# Redesigning a minibinder against Bacillaceae peptide deformylase

The target is peptide deformylase from Bacillaceae.

Target sequence: MFSILTFPNPILFQKAIDVEHIYSVTPLLNEMKTFVENSPHVLGISLPQVGVSKRAFVARFTTGTEILINPNFYILDPTPNSLPSGEGCISLPGIIGIVPRYLIIRISYLSIFGERIFREMGGMDSIIFQHEFDHLEGILFTSKTLQAF

Starting binder: DKAKKIAREVVEEFKDLGDDEDEKEFEKLLQRYAESKSGDSEEFLKDIKAFIKYVKEKAESDDVDERVKKRMKNGVIQYVEFLVRRAENRKKRS

Modelled complex:
């Protein structure tokens, strides 16, 4: 059981530290994964958003809902790409904004079994990853939005 | 009028959060909103004032470092800007 932290909780603005012991966060990450799977309008949730300042999150990609531990990425195509309906965040209820994201990225992360995975991502998946990655940097989407609603 | 007075009180509450450039831009935003004569502007500005006070209390807690405090303060400006612009846009569309 976990509670979602909302703005202006200070943890949301911290740069998270690496997960050193995967098993210490696995039960919580599995709870978060179940939460996302049961919440059709939630596309991702990070450990900082549940009060744990460590570098992991859950994301709903087109291929399924994934747990990503110690993720990184680099830019393959920096062309601006935005969700047309805008991005929202469960930690900022009622706010939606248009955010430019990199079109194509190459990501790496650890699975809950400690396996390093590499993928290229574009479109919606790229947007979701970058949104959740920003939470690990202590960055909320409102600092990057061009227009809010 | 009452909305303009409350807007000035909000700016006073904000002074300890931002720097001088942020304060000037924030004041312009709040005065513009107060002048819009929205029926809810007085209550909305009171809510913003209370919110700023709450953020100041959170930012000054013992466990919050200075980089985090700065990010929280900048976040207040951005969040209030979005709320005000959303409130203005809803009035235009209705």
């Amino acid at each position: 059981m976990f509670s979602i932290l909302t703005f202006p909780n200070p943890i949301l603005f911290q740069k998270a530290i690496d997960v050193e012991h995967i098993y210490s966060v696995t039960p919580l990450l599995n709870e978060m994964k179940t939460f996302v799977e049961n919440s059709p309008h939630v596309l991702g949730i990070s450990l900082p958003q549940v009060g744990v300042s460590k570098r992991a999150f859950v994301a709903r990609f087109t291929t399924g809902t994934e747990i990503l531990i110690n993720p990184n990425f680099y830019i393959l195509d920096p062309t601006p790409n935005s969700l047309p309906s805008g991005e929202g965040c469960i930690s900022l209820p009622g706010i939606i904004g248009i955010v430019p994201r990199y079109l194509i990225i190459r990501i790496s992360y650890l699975s809950i079994f400690g396996e390093r995975i590499f993928r290229e991502m574009g479109g919606m998946d790229s947007i979701i990853f970058q949104h959740e990655f920003d939470h690990l940097e202590g960055i909320l989407f409102t600092s990057k939005t061009l227009q809010a609603f | 009028d009452k909305a303009k007075k409350i807007a000035r009180e909000v700016v006073e509450e904000f002074k300890d959060l931002g720097d001088d450039e942020d304060e000037k831009e924030f004041e312009k935003l709040l005065q513009r909103y107060a002048e819009s004569k929205s029926g809810d502007s007085e209550e909305f500005l009171k809510d913003i004032k209370a919110f700023i006070k709450y953020v100041k209390e959170k930012a000054e807690s013992d466990d919050v470092d200075e980089r985090v405090k700065k990010r929280m303060k900048n976040g207040v400006i951005q969040y209030v800007e979005f709320l005000v612009r959303r409130a203005e846009n809803r009035k235009k569309r209705s």

All structures and effects described here are computed predictions, not measurements.

## F82Y

Binder F82, on helix 4, rests against target I95, T142, T145 and A148. In the F82Y mutant, the predicted interaction with the target is about unchanged, so the starting design stays. Tyrosine keeps I95 and hydrogen-bonds to the target's G94 backbone, but gives up the other contacts. The gain and losses may cancel.

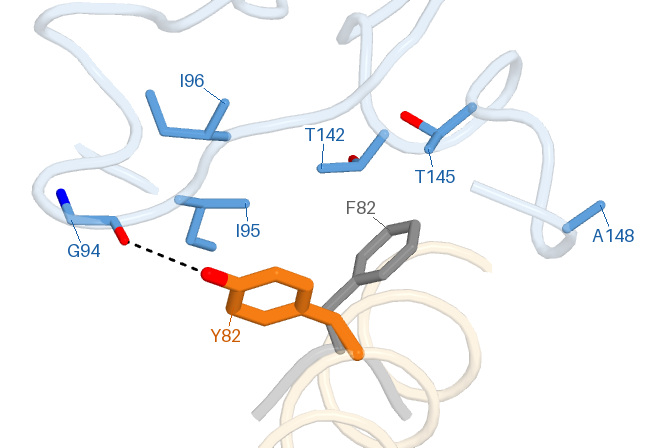
F82Y near target G94, I95, T142, T145 and A148, with the old side chain gray, the new one orange and target residues blue. These views use one predicted model apiece and draw its polar contacts as dashes; some don't hold up in repeat predictions, and the text doesn't count them.

## F51Y

Binder F51, on helix 3, lies against target F7 and P8. From what the model says, F51Y likely diminishes binding. The mutant cannot be placed reliably on the target and is dropped. Perhaps the added hydroxyl makes an already large side chain too long for this spot.

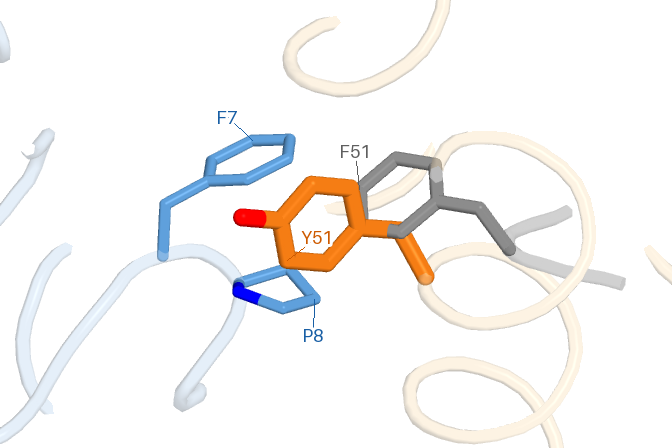
F51Y beside target F7 and P8.

## V68F, R71Q and F82L

These replacements are all on helix 4. Binder V68 touches target P10 and Q14, R71 hydrogen-bonds to the target backbone at F13 and E137, and F82 covers the patch around target I95. Think of this combination as a predicted downgrade to binding. Its docking is uncertain, and it is set aside. Losing arginine's reach could matter, but the three effects cannot be separated.

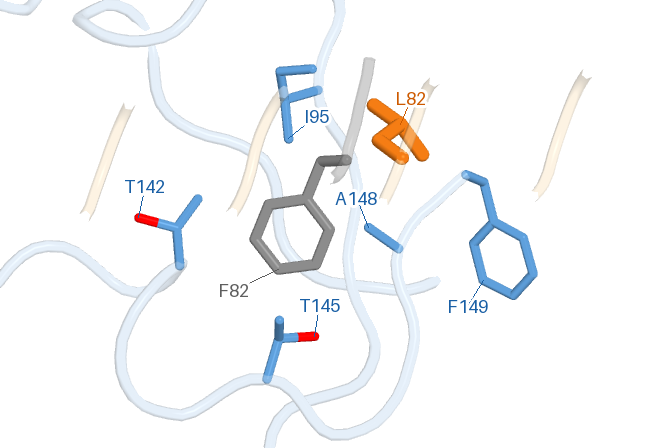
F82L near target I95, T142, T145 and A148, with the mutant overlaid on the earlier design's pose.

## Y54R

Binder Y54, on helix 3, contacts target P8. Here's what Y54R does to this binder: it leaves predicted affinity about where it was. Arginine finds no lasting partner on the target, which suggests the ring's contact with proline contributes little in this design. Y54 stays.

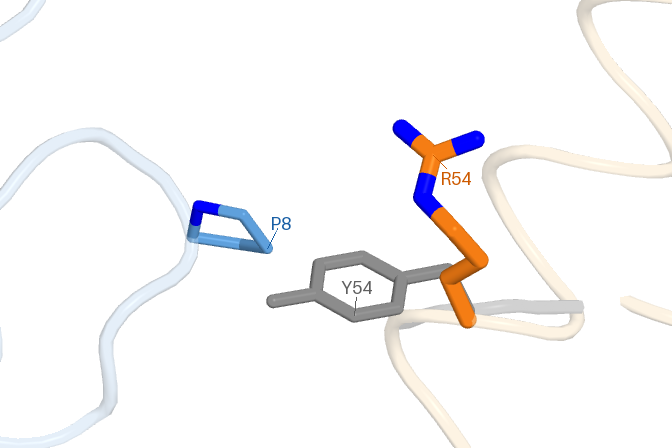
Y54R beside target P8.

## Q78D

Binder Q78, on helix 4, meets T142 and S143 in a target helix. The Q78D mutant is predicted to bind more strongly than the starting design, and it becomes the best design so far.

Aspartate touches the same residues, so the visible gains lie further along the helix. Binder F82 adds target I96, while binder R85 and N89 hydrogen-bond to the target backbone at T145 and A148, respectively. A shorter side chain that still suits these polar neighbors may let the helix settle more closely.

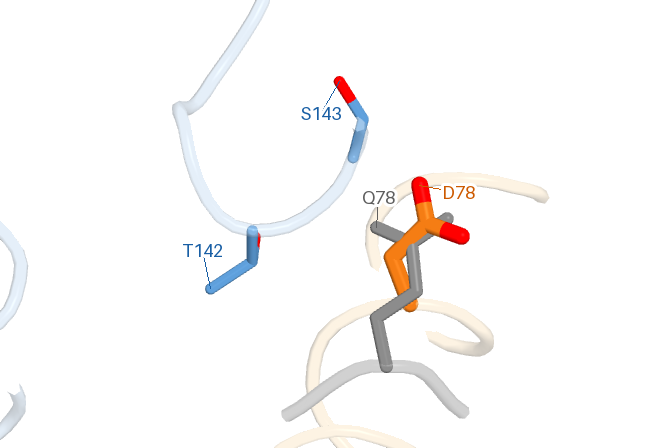
Q78D beside target T142 and S143.

## V68Q, D78L and R93W

Along helix 4, binder V68 now only grazes target F13, D78 meets target T142 and S143, and R93 brushes target F149. According to the structural model, these replacements greatly decrease binding. No dependable bound arrangement emerges, and none is kept. Leucine may be a poor partner for the target's hydroxyl groups, though either other replacement could be responsible.

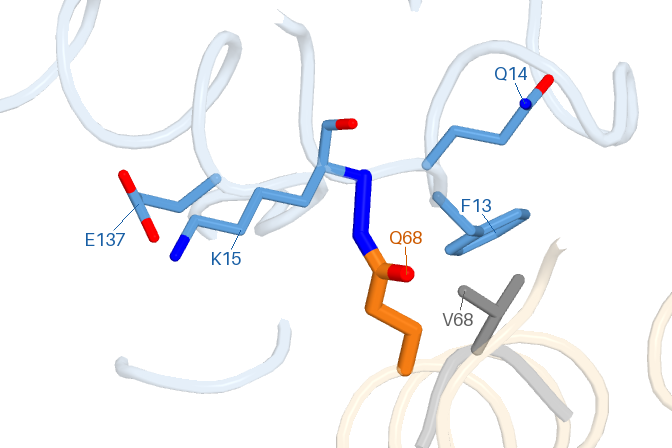
V68Q near target F13, Q14, K15 and E137.

## R85M

Binder R85, on helix 4, hydrogen-bonds to the backbone of target T145. In the R85M mutant, the predicted interaction is greatly strengthened, making this the best design so far.

Methionine gives up that bond and lies along target L146, Q147 and A148, while binder F82 also reaches target G97. A flexible, nonpolar side chain probably fits this terminal stretch well, without the cost of partly burying a charge.

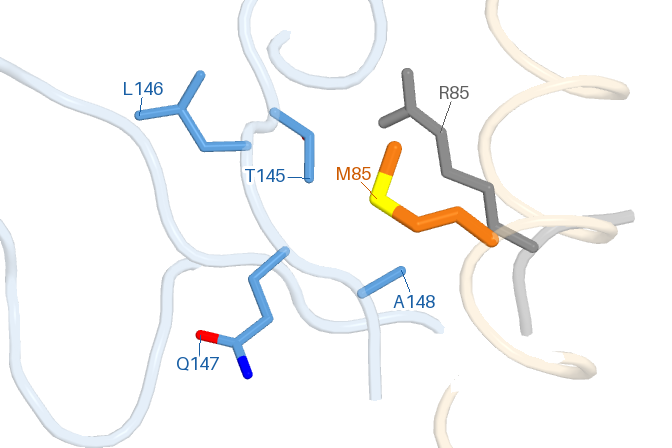
R85M beside target T145, L146, Q147 and A148.

## R71V

Binder R71 leans on target F13 and hydrogen-bonds to the backbone of target F13 and E137. From what the model says, R71V likely diminishes binding sharply, so arginine stays.

Valine still touches F13, but its short hydrocarbon side chain cannot make the hydrogen bonds. Those bonds probably anchor this end of the interface by tying the binder to separate segments of the target.

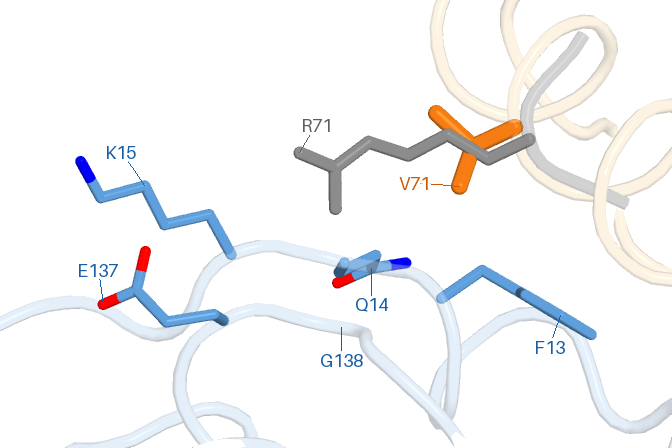
R71V near target F13, Q14, E137 and G138.

## M72Q, G75K and D78H

On helix 4, binder M72 sits against target P10 and F13, G75 lightly contacts target F7 and F13, and D78 faces target T142 and S143. Think of this trio as a major predicted downgrade, and it is discarded. The model cannot settle on a binding position. Lysine may crowd the space glycine leaves, and glutamine may suit the nonpolar rings poorly, but neither is tested alone.

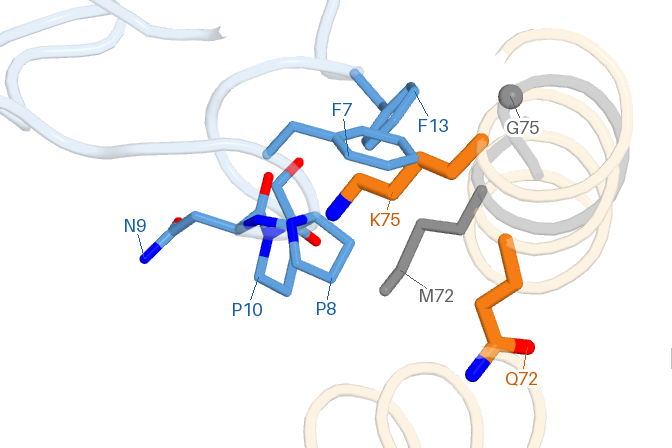
M72Q and G75K near target F7, P8, P10 and F13, with the mutant overlaid on the earlier design's pose.

## R86M

Binder R86, on helix 4, currently rests against target A148 and F149. Here's what R86M does: it lowers predicted affinity substantially, so R86 stays.

Methionine keeps those contacts, and binder F82 even gains target F141, so the contacts don't explain the loss. Arginine's charged tip may matter, since it hydrogen-bonds to the target's G94 backbone in the starting design.

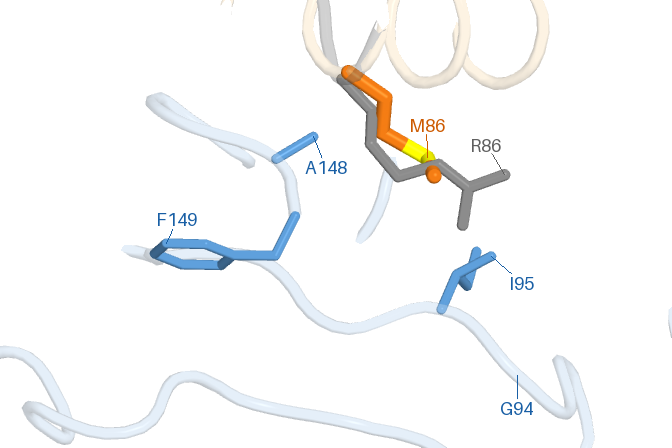
R86M near target G94, I95, A148 and F149.

## M85Y

Binder M85 lies along target L146, Q147 and A148. The M85Y mutant is expected to bind far more weakly than the best design so far, and methionine is retained.

Tyrosine makes no consistent contact with the target, and binder R86 and N89 both lose their hold on target A148. The rigid ring probably cannot follow this surface as methionine does, and disturbs its neighbors too.

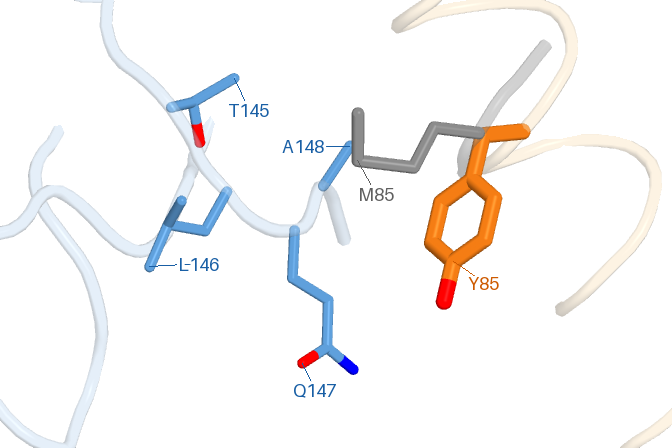
M85Y beside target T145, L146, Q147 and A148.

## S36T, F51Q and F82V

Binder S36, on helix 2, does not engage the target. Binder F51 touches target F7 and P8, while F82 spans target I95 to G97, T142, T145 and A148. According to the structural model, these replacements greatly increase binding, and all three enter the best design so far.

T36 stays off the interface, Q51 keeps F7 and P8, and V82 retains only T142 and T145. Meanwhile, binder Y54 adds target N9 and P10, and binder Y79 regains target L92. Removing two bulky rings may let the helices seat better, though no single replacement can be credited.

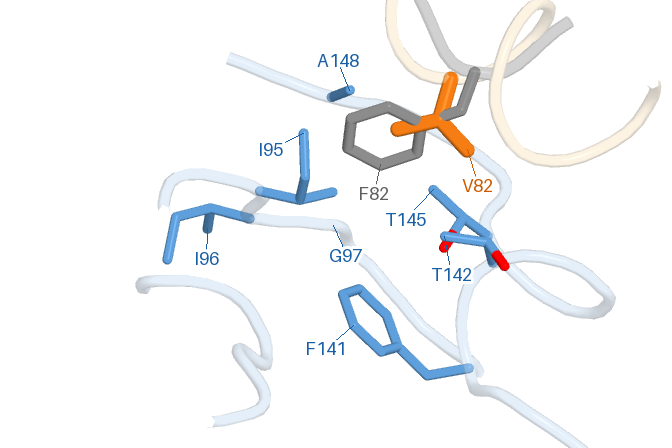
F82V near target I95, I96, G97, T142, T145 and A148.

## K2E, N74Q and N89E

Binder K2 (helix 1) and N74 (helix 4) have no regular target partners, and N89 (helix 4) skims target A148 and F149. In this mutant, the predicted interaction is preserved, and the replacements are not adopted. E89 now rests against F149, while E2 and Q74 remain unengaged. These positions may be too peripheral to matter much.

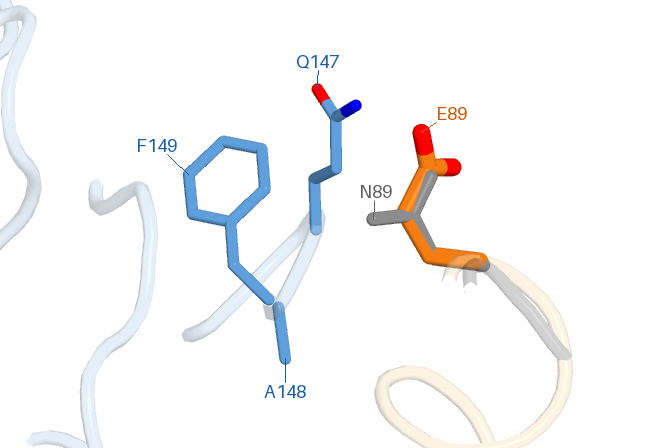
N89E near target Q147, A148 and F149.

## F14M

Binder F14, on helix 1, is away from the interface. From what the model says, F14M likely has little effect on binding, and it is not carried forward. Methionine does not reach the target either, and is probably an adequate nonpolar substitute within the binder.

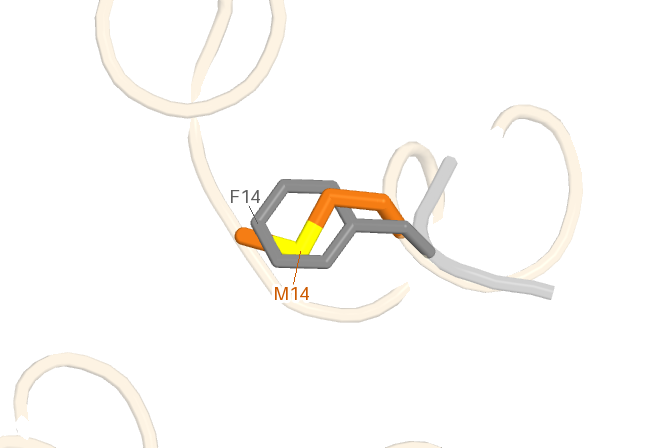
F14M, with no target residue close enough to be drawn.

## V76I

Binder V76, on helix 4, makes glancing contact with target F7. Think of V76I as a neutral replacement for predicted binding, so valine stays. The slightly larger isoleucine meets F7 more fully, but apparently adds too little to matter.

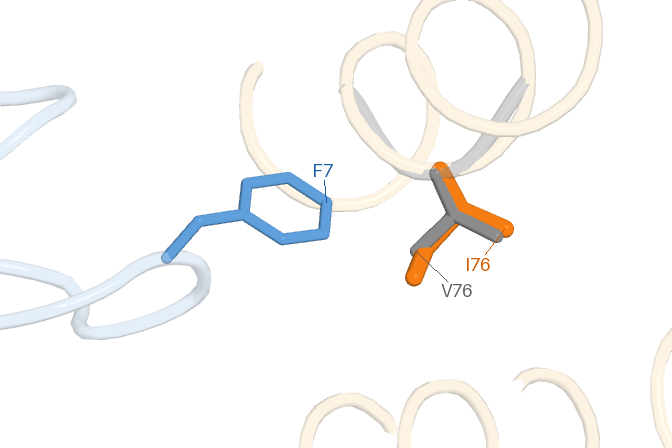
V76I beside target F7.

## What this target wants from a binder

The best design overall carries S36T, F51Q, Q78D, F82V and R85M. Its interface is confidently modelled, and its predicted binding is far stronger than the starting design's.

Final binder: DKAKKIAREVVEEFKDLGDDEDEKEFEKLLQRYAETKSGDSEEFLKDIKAQIKYVKEKAESDDVDERVKKRMKNGVIDYVEVLVMRAENRKKRS

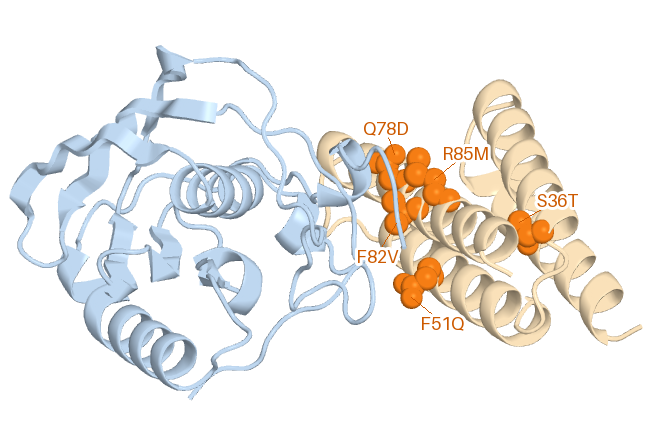
The final complex, with the target pale blue, the binder pale orange and side chains that differ from the start as orange spheres.

The predictions favor largely nonpolar coverage of the target's F7 to F13 stretch, supplied by binder Y54, V55, V64, V68 and M72, with Q51 and K58 alongside. Binder Y79 and L83 add hydrophobic contact at target I95. Arginine is favored at binder 71, bonding to the target backbone at F13 and E137, and at 86, which touches target A148 and F149 and again bonds to the G94 backbone in the final model.

Short, acidic aspartate is preferred at binder 78, facing target T142 and S143, and flexible methionine at 85, along target L146 and Q147. Glutamine at 51 and valine at 82 are supported only together with T36, but suggest that neither site needs a ring.

The predictions argue against tyrosine at binder 51 or 85, and against trading R71 or R86 for the nonpolar residues tried. Extra contact alone, as with V76I, need not improve predicted binding.